# Mutating a minibinder against a bacterial nucleoside 2-deoxyribosyltransferase

Target, nucleoside 2-deoxyribosyltransferase: MTHQRRPRIYLAGPEVFLPDARAIGVEKCRLATEAGFEGAFPLDAQLDLARLPPAEQARRISQANEGLMRSCDALIANLTPFRGVSMDSGTAFEVGFMQALGRPLAGYTNVTPDYAATLDGDRADLEIEDFGLAENLMIEVAIAASGCRVVRRAVAAGAELTDLAAFVECLADIARVLAKK

Starting binder: ESFASLEAEYRAAIRRARDRDELFELFLAVRASAADDEERDLKTRAFLRVYGRLVDEHGDLDGLLR

Backbone model:
């Protein structure tokens, strides 16, 4: 009766907003299972929200996702730019939430330029922090503190949000970090 | 069940890879070689464990790939 539960990994990223979110979530969870984990993809079709006011829907989704994060042993974040030059803001919140819980973090992006190179230089009145990083320093430093680093891969055009080769590298990083403790 | 023999095999194969693309293709080949889901889970866990150990031995992935 000494069966250890599989470590659970919160799978953060903008994929929840894509037309094929469910299929992508299933594939990420399948890869996580093959790697010896349980994937937790926060697309919760179990919530019956349609009859609630929009503000209540948002509250319920937030509470469900926070509860799910508290149940997870680690997080892998898809940092690929979404709706702009930076990562999905919900994903950034989730990275910070799991960091505060002291849980290991890994992350990846399917675009290769440094974050500073993606910013609009035409706004000369704005400072650009250039640390040679793929994303905002708070995110990169949080992942580095876990003993991981942001995985960057170039992928086929149009596959930036959905290619999972870098995600597999993150699974290997989390496996390495969890094996140490 | 032959976890240790798989690890020896995968250590040699991963050390031959020249870049991240070759490592990913190797990972896909390992998964494709499995006859069923149980074997695939065994092989995948063994592969990722060896990968992680080699990364540690070389400092990071860049060190592993030279």
């Amino acid at each position: 009766m000494t069966h250890q539960r599989r470590p659970r990994i919160y799978l953060a990223g903008p994929e929840v907003f894509l037309p094929d979110a469910r299929a992508i979530g299933v594939e990420k969870c399948r890869l996580a299972t093959e790697a010896g984990f349980e994937g937790a993809f926060p697309l919760d079709a179990q919530l019956d929200l349609a009859r609630l006011p929009p503000a209540e829907q948002a509250r319920r989704i937030s509470q469900a996702n926070e509860g799910l994060m508290r149940s997870c042993d680690a997080l892998i974040a898809n940092l690929t730019p979404f709706r702009g030059v930076s990562m999905d803001s919900g994903t950034a919140f989730e990275v910070g939430f799991m960091q505060a819980l002291g849980r290991p973090l890994a992350g990846y992006t399917n675009v290769t330029p440094d974050y500073a190179a993606t910013l609009d230089g035409d706004r000369a009145d704005l400072e650009i922090e250039d640390f040679g990083l793929a994303e905002n320093l708070m995110i990169e430093v949080a992942i580095a503190a876990s003993g991981c680093r942001v995985v960057r891969r170039a992928v086929a055009a149009g596959a930036e949000l959905t290619d999972l080769a870098a995600f597999v590298e993150c699974l290997a990083d989390i496996a390495r970090v969890l094996a140490k403790k | 069940e032959s976890f240790a023999s798989l690890e020896a095999e995968y250590r040699a194969a991963i050390r031959r890879a020249r870049d991240r693309d070759e490592l990913f293709e190797l990972f896909l080949a390992v998964r494709a070689s499995a006859a069923d889901d149980e074997e695939r889970d065994l092989k995948t866990r063994a592969f990722l464990r060896v990968y992680g150990r080699l990364v540690d031995e070389h400092g990071d992935l860049d060190g592993l790939l030279r």

All structures are predictions, and each effect comes from comparing computed models, not from measurement.

## Mutant 1

Problem: How does p.Arg20Asn/p.Leu48Ile, in binder helices 2 and 3, affect the starting design?

Solution: Predicted affinity is lower. In the starting design, Arg20 forms a salt bridge with target Glu169 and rests against target Arg153, while Leu48 covers target Ala35 and Ala172. Asparagine is shorter than arginine and neutral, and isoleucine branches closer to the backbone than leucine. Either could matter, but the mutant cannot be placed reliably. The starting design remains the current lead.

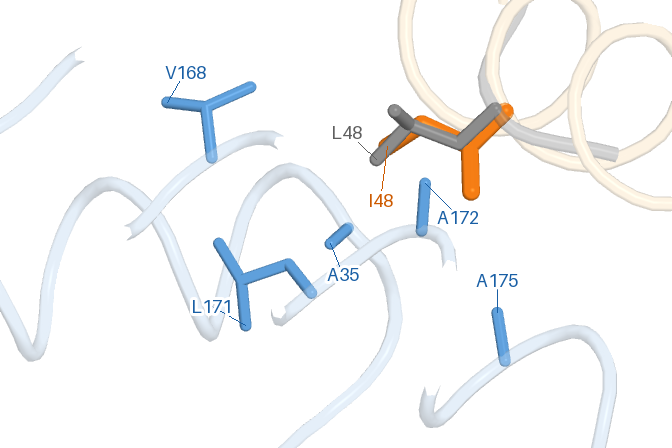
Binder p.Leu48Ile overlaid on the starting pose near target Ala35 and Ala172, with the old side chain gray, the new one orange and target residues blue. These views use one predicted model apiece and draw its polar contacts as dashes; only those that persist from model to model count as bonds in the text.

## Mutant 2

Problem: What does p.Asp41Ala do in binder helix 3?

Solution: It is predicted to strengthen binding greatly. Asp41 only grazes target Arg6 and Glu34, and alanine still grazes Glu34. The likely benefit is the removal of a negative charge near that glutamate, perhaps aided by alanine's preference for helices. Binder Thr44 also gains packing against target Ala35, while binder Phe27 loses it against target Leu31. This mutant becomes the current lead.

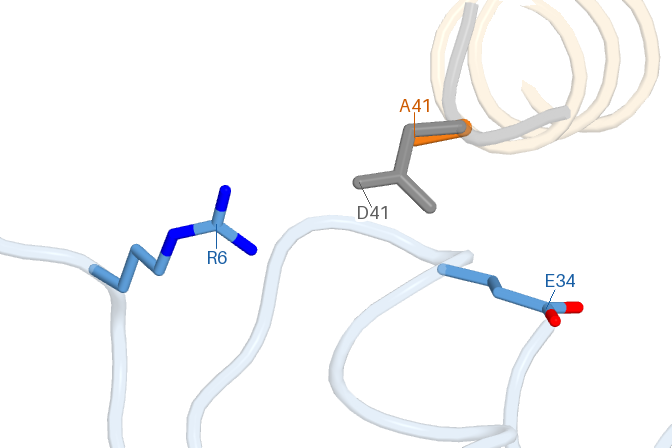
Binder p.Asp41Ala beside target Arg6 and Glu34.

## Mutant 3

Problem: How does the current lead respond to p.Arg31Tyr/p.Ala41Leu/p.Arg45Pro/p.Asp62Ala?

Solution: The combination is computed to be very unfavorable and is dropped. It removes the charges behind two salt bridges, from binder Arg31 to target Glu34 and from the binder's loop residue Asp62 to target Arg149. Proline may also distort helix 3 where Arg45 lies against target Ala35 and Gly36. The mutant's placement is uncertain, and no single cause can be assigned.

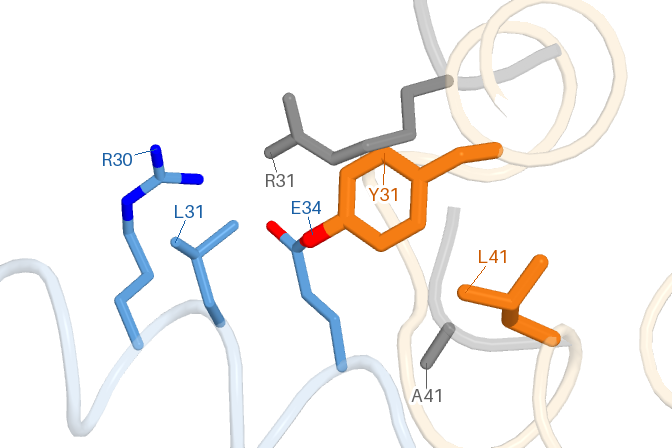
Binder p.Arg31Tyr/p.Ala41Leu overlaid on the earlier pose, near target Arg30, Leu31 and Glu34.

## Mutant 4

Problem: What follows from p.Arg20Glu/p.Arg40Tyr/p.Gly52Glu/p.Asp56Tyr in binder helices 2 and 3?

Solution: Predicted affinity is far lower, so the current lead stays. Binder Arg20 ordinarily pairs with target Glu169, Arg40 with target Glu34, and Asp56 with target Arg176 and Lys180. None of their replacements can form these salt bridges, and Glu20 could repel its former partner. This is inference, since no dependable bound structure emerges.

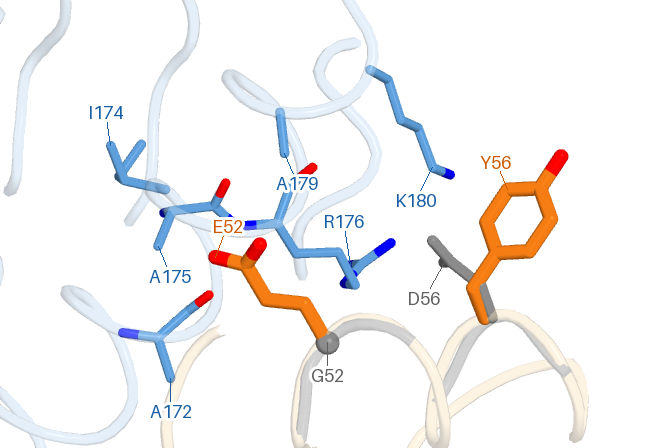
Binder p.Gly52Glu/p.Asp56Tyr overlaid on the earlier pose, near target Ala172, Arg176 and Lys180.

## Mutant 5

Problem: What is the effect of placing two aromatic rings in the binder with p.Arg20His/p.Gly52Tyr?

Solution: The predicted effect is strongly negative. Histidine, shorter and mostly neutral, probably cannot reproduce Arg20's salt bridge to target Glu169 or its hydrogen bond to the backbone of target Arg152. Tyrosine may crowd the spot where Gly52 skims target Arg176. The binding mode is unresolved, and neither mutation is kept.

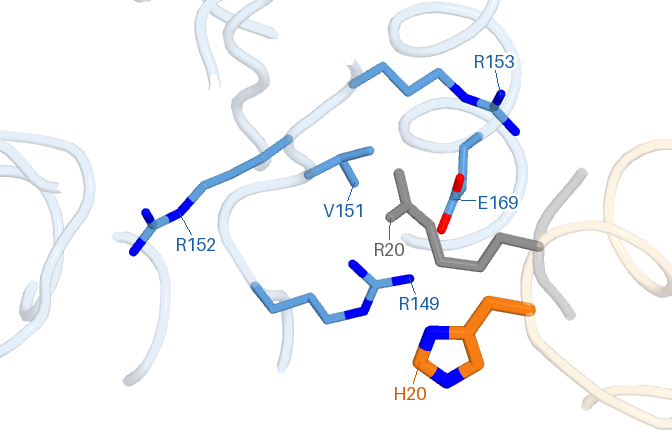
Binder p.Arg20His among target Arg152, Arg153 and Glu169.

## Mutant 6

Problem: How do the binder loop mutations p.Glu1Met/p.Leu61Ala fare?

Solution: Predicted affinity is higher, and both join the current lead. Position 1 makes no lasting target contact before or after. Leu61 brushes target Arg149, and Ala61 brushes both that residue and target Glu169. Elsewhere, binder Tyr51 gains a hydrogen bond to Glu169, while binder Val55 loses its packing against target Arg176. A smaller residue 61 may let the tyrosine settle, though the two mutations are not tested separately.

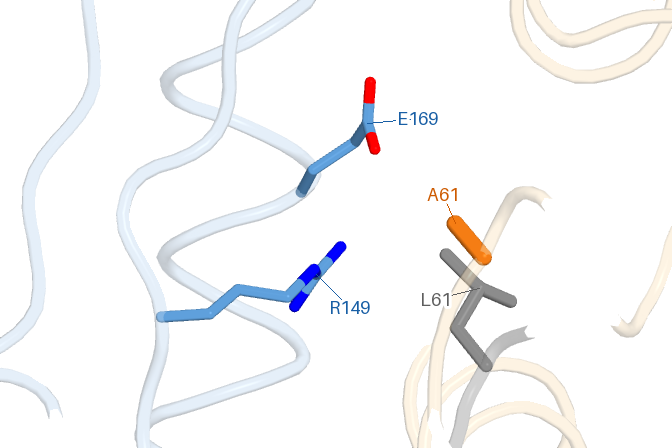
Binder p.Leu61Ala beside target Arg149 and Glu169.

## Mutant 7

Problem: What happens when p.Arg20Gly removes a side chain from binder helix 2?

Solution: This is predicted to weaken binding sharply, and it is not kept. Glycine makes a backbone hydrogen bond to target Arg153, but gives up the packing against that residue, the salt bridge to target Glu169 and the bond to target Arg152's backbone. As the only mutation here, it suggests that arginine's reach and charge outweigh any repulsion from nearby Arg153.

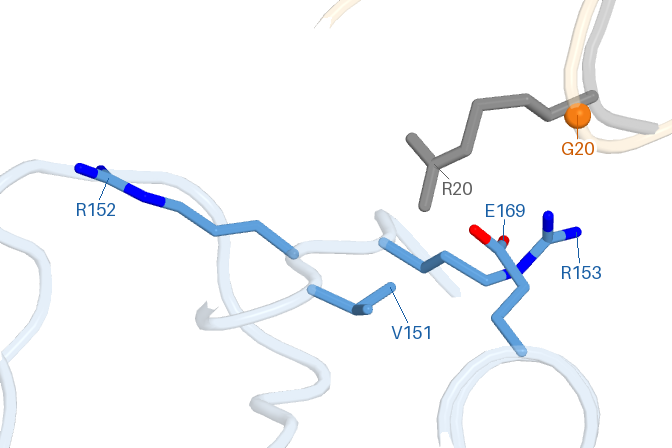
Binder p.Arg20Gly with target Arg152, Arg153 and Glu169.

## Mutant 8

Problem: How does p.Asp21Glu/p.Ala41Ser, in binder helices 2 and 3, compare with the current lead?

Solution: Its predicted affinity is much lower, and the pair is set aside. Asp21 forms a salt bridge with target Arg153; glutamate keeps the charge, but its extra carbon may spoil the geometry. Serine adds a hydroxyl where Ala41 lightly meets target Glu34. The complex is not modelled reliably, and this mutant alone cannot separate the two effects.

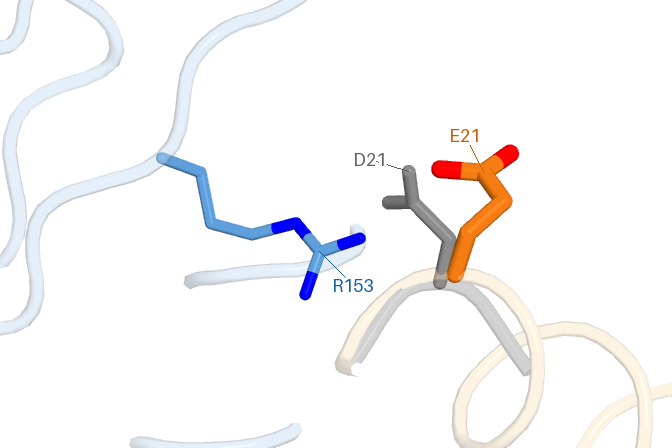
Binder p.Asp21Glu overlaid on the earlier pose, beside target Arg153.

## Mutant 9

Problem: What does the charge reversal p.Arg20Asp do to the binder?

Solution: It is computed to be highly unfavorable. Like glycine, aspartate makes a backbone hydrogen bond to target Arg153 while losing arginine's contacts. It also sets a negative charge near target Glu169, probably turning attraction into repulsion. The current lead retains Arg20.

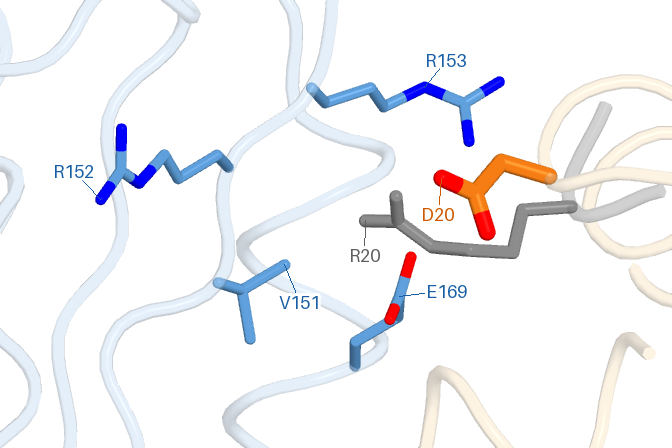
Binder p.Arg20Asp with target Arg152, Arg153 and Glu169.

## Mutant 10

Problem: What comes of p.Phe24Val/p.Phe27Trp/p.Tyr51Ser/p.Asp56Leu across binder helices 2 and 3?

Solution: The set is predicted to weaken binding greatly and is discarded. In the current lead, the two phenylalanines cover a nonpolar patch of target Leu31, Ala165 and Val168, which valine may underfill and tryptophan may crowd. Serine probably cannot match Tyr51's reach to target Glu169 and Ala172, and leucine cannot make Asp56's salt bridges. With no trustworthy structure for the mutant, each remains a possible cause.

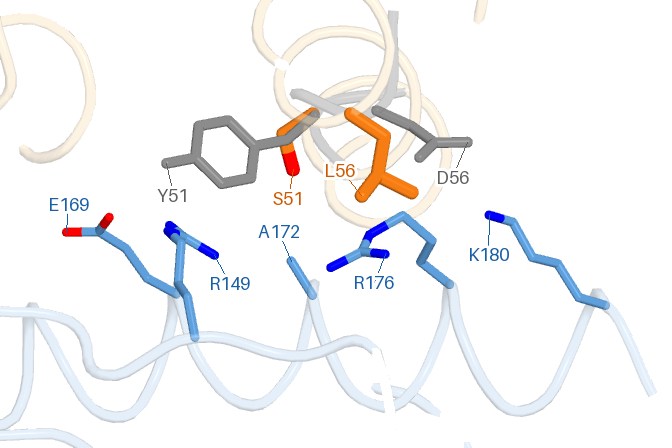
Binder p.Tyr51Ser/p.Asp56Leu overlaid on the earlier pose, near target Glu169, Ala172, Arg176 and Lys180.

## Mutant 11

Problem: How does enlarging a side chain in binder helix 3 with p.Val55Trp turn out?

Solution: The predicted effect is large and negative. Val55 only skims target Arg149, whereas tryptophan lies against target Arg176 and Lys180, and the binder shifts. Binder Arg20 gains a salt bridge to target Asp173 but approaches the like-charged Arg176 and loses its bond to target Arg152's backbone. Target Arg153 gains packing from binder Phe24 but loses its salt bridge with binder Asp21. The new contacts apparently do not repay the lost ones, and valine stays.

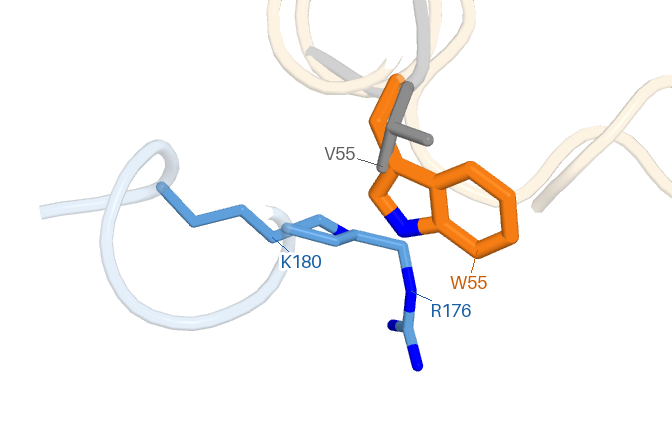
Binder p.Val55Trp near target Arg176 and Lys180, with the earlier binder overlaid on the new pose.

## Mutant 12

Problem: What does p.Ala17Val/p.Ala41Ser/p.Arg49Ser/p.Gly63Ser do in the binder's loops and helix 3?

Solution: It is computed to be favorable, and all four mutations enter the current lead. Ser41 sits against target Glu34 and hydrogen-bonds to its backbone, while the other three positions have no persistent target contact before or after. Binder Arg20 adds a backbone hydrogen bond to target Arg153, and binder Leu48 loses its packing against target Ala35. Ser41 is a plausible contributor, but its effect is not isolated. Its presence here does point toward p.Asp21Glu as the liability in mutant 8.

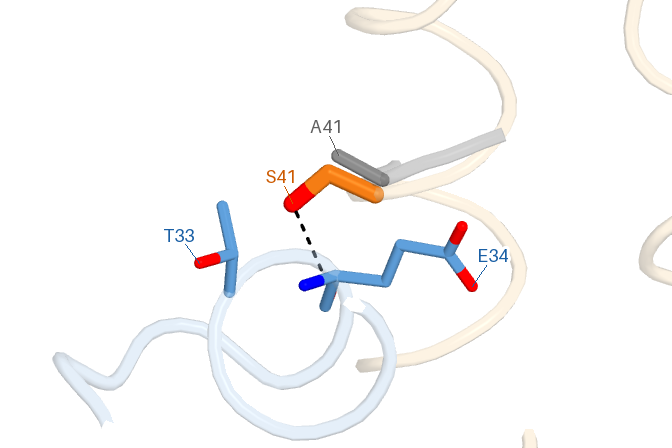
Binder p.Ala41Ser beside target Thr33 and Glu34.

## Mutant 13

Problem: What results from exchanging nonpolar side chains in binder helix 2 with p.Phe27Ile?

Solution: Predicted affinity is far lower, so phenylalanine stays. Both residues touch target Val168, so the local contact does not explain the result. Elsewhere, hydrogen bonds disappear between binder Arg20 and target Arg152 and between binder Tyr51 and target Glu169, despite gains that include a salt bridge from binder Arg40 to target Glu34. The flat ring may help set the helices in position.

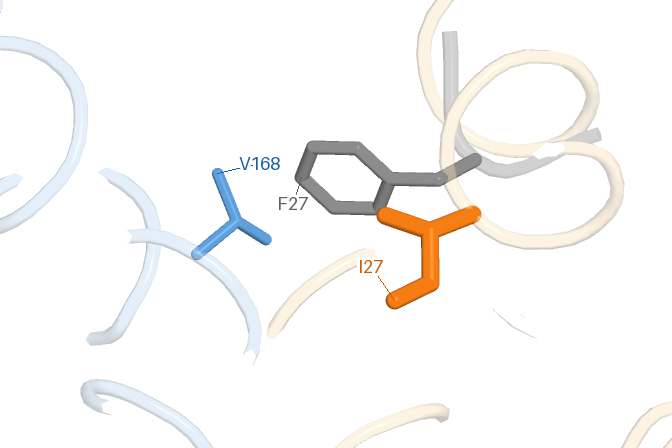
Binder p.Phe27Ile next to target Val168.

## Mutant 14

Problem: How does p.Arg20Leu/p.Phe27Met in binder helix 2 perform?

Solution: The pair is predicted to weaken binding severely and is not carried forward. Leucine's side chain cannot make Arg20's polar links to target Arg152 and Glu169, and methionine replaces the rigid ring on target Val168 with a flexible chain. Both positions are sensitive to single mutations, so either could contribute. How this mutant would sit is unclear.

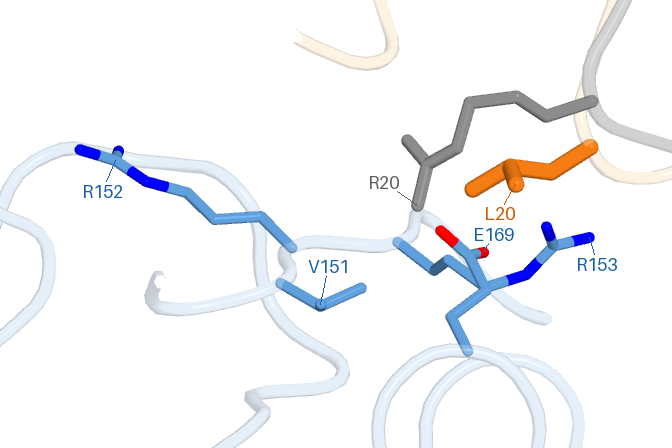
Binder p.Arg20Leu overlaid on the earlier pose, near target Arg152, Arg153 and Glu169.

## Mutant 15

Problem: What is the outcome of p.Arg20Lys/p.Asp21Leu/p.Thr44Ile/p.Tyr51Asn in binder helices 2 and 3?

Solution: The predicted effect is strongly negative, leaving the current lead unchanged. Lysine keeps Arg20's charge but lacks its forked hydrogen-bonding group, and leucine removes Asp21's pairing with target Arg153. Isoleucine adds bulk where Thr44 meets target Glu34 and Ala35, while asparagine lacks the Tyr51 ring that covers target Glu169 and Ala172. No reliable arrangement emerges, and the loss cannot be pinned on one mutation.

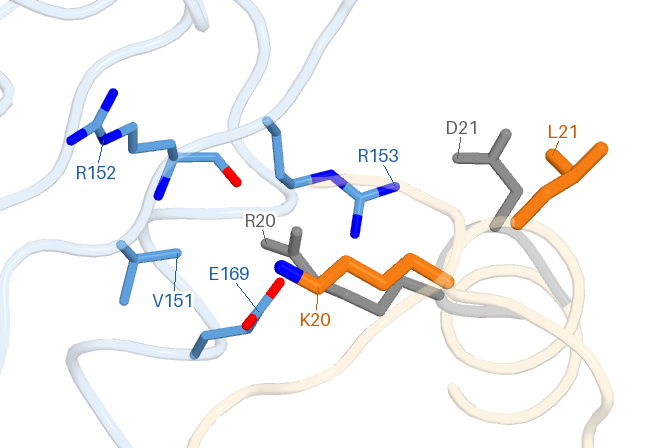
Binder p.Arg20Lys/p.Asp21Leu overlaid on the earlier pose, near target Arg152, Arg153 and Glu169.

## What this target wants from a binder

The best design is mutant 12, with far higher predicted affinity than the start. Its accumulated mutations are p.Glu1Met/p.Ala17Val/p.Asp41Ser/p.Arg49Ser/p.Leu61Ala/p.Gly63Ser.

Final binder: MSFASLEAEYRAAIRRVRDRDELFELFLAVRASAADDEERSLKTRAFLSVYGRLVDEHGDADSLLR

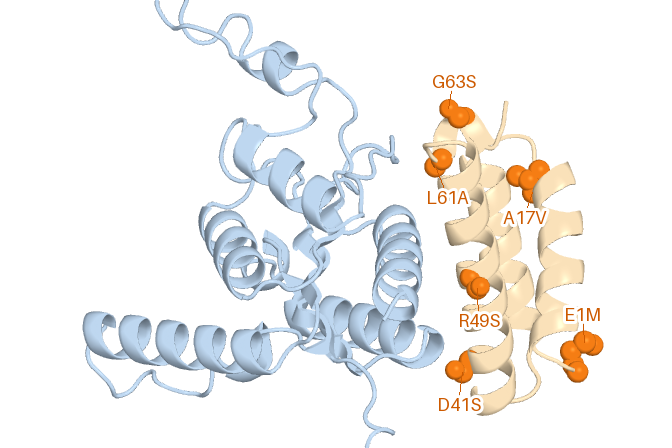
The whole final complex, with the target pale blue, the binder pale orange and side chains that differ from the start as orange spheres.

In binder helix 2, the predictions favor arginine at 20 to reach target Glu169 and the Arg152 backbone, with aspartate at 21 facing target Arg153. Binder Phe24 and Phe27 supply aromatic cover around target Val168. In helix 3, they favor a small, uncharged residue at 41, alanine or serine, beside target Glu34. Single mutations support the preferences at 20, 27 and 41.

The remaining evidence is less direct. The modelled interface retains binder Tyr51 hydrogen-bonded to target Glu169, Leu48 on target Ala172, and Thr44 on target Glu34 and Ala35. Complementary charges link binder Arg31 to target Glu34 and binder Asp56 to target Arg149 and Arg176.

The predictions argue against replacing binder Arg20, placing aspartate at 41, exchanging the ring at 27 for isoleucine, or adding tryptophan's bulk at 55.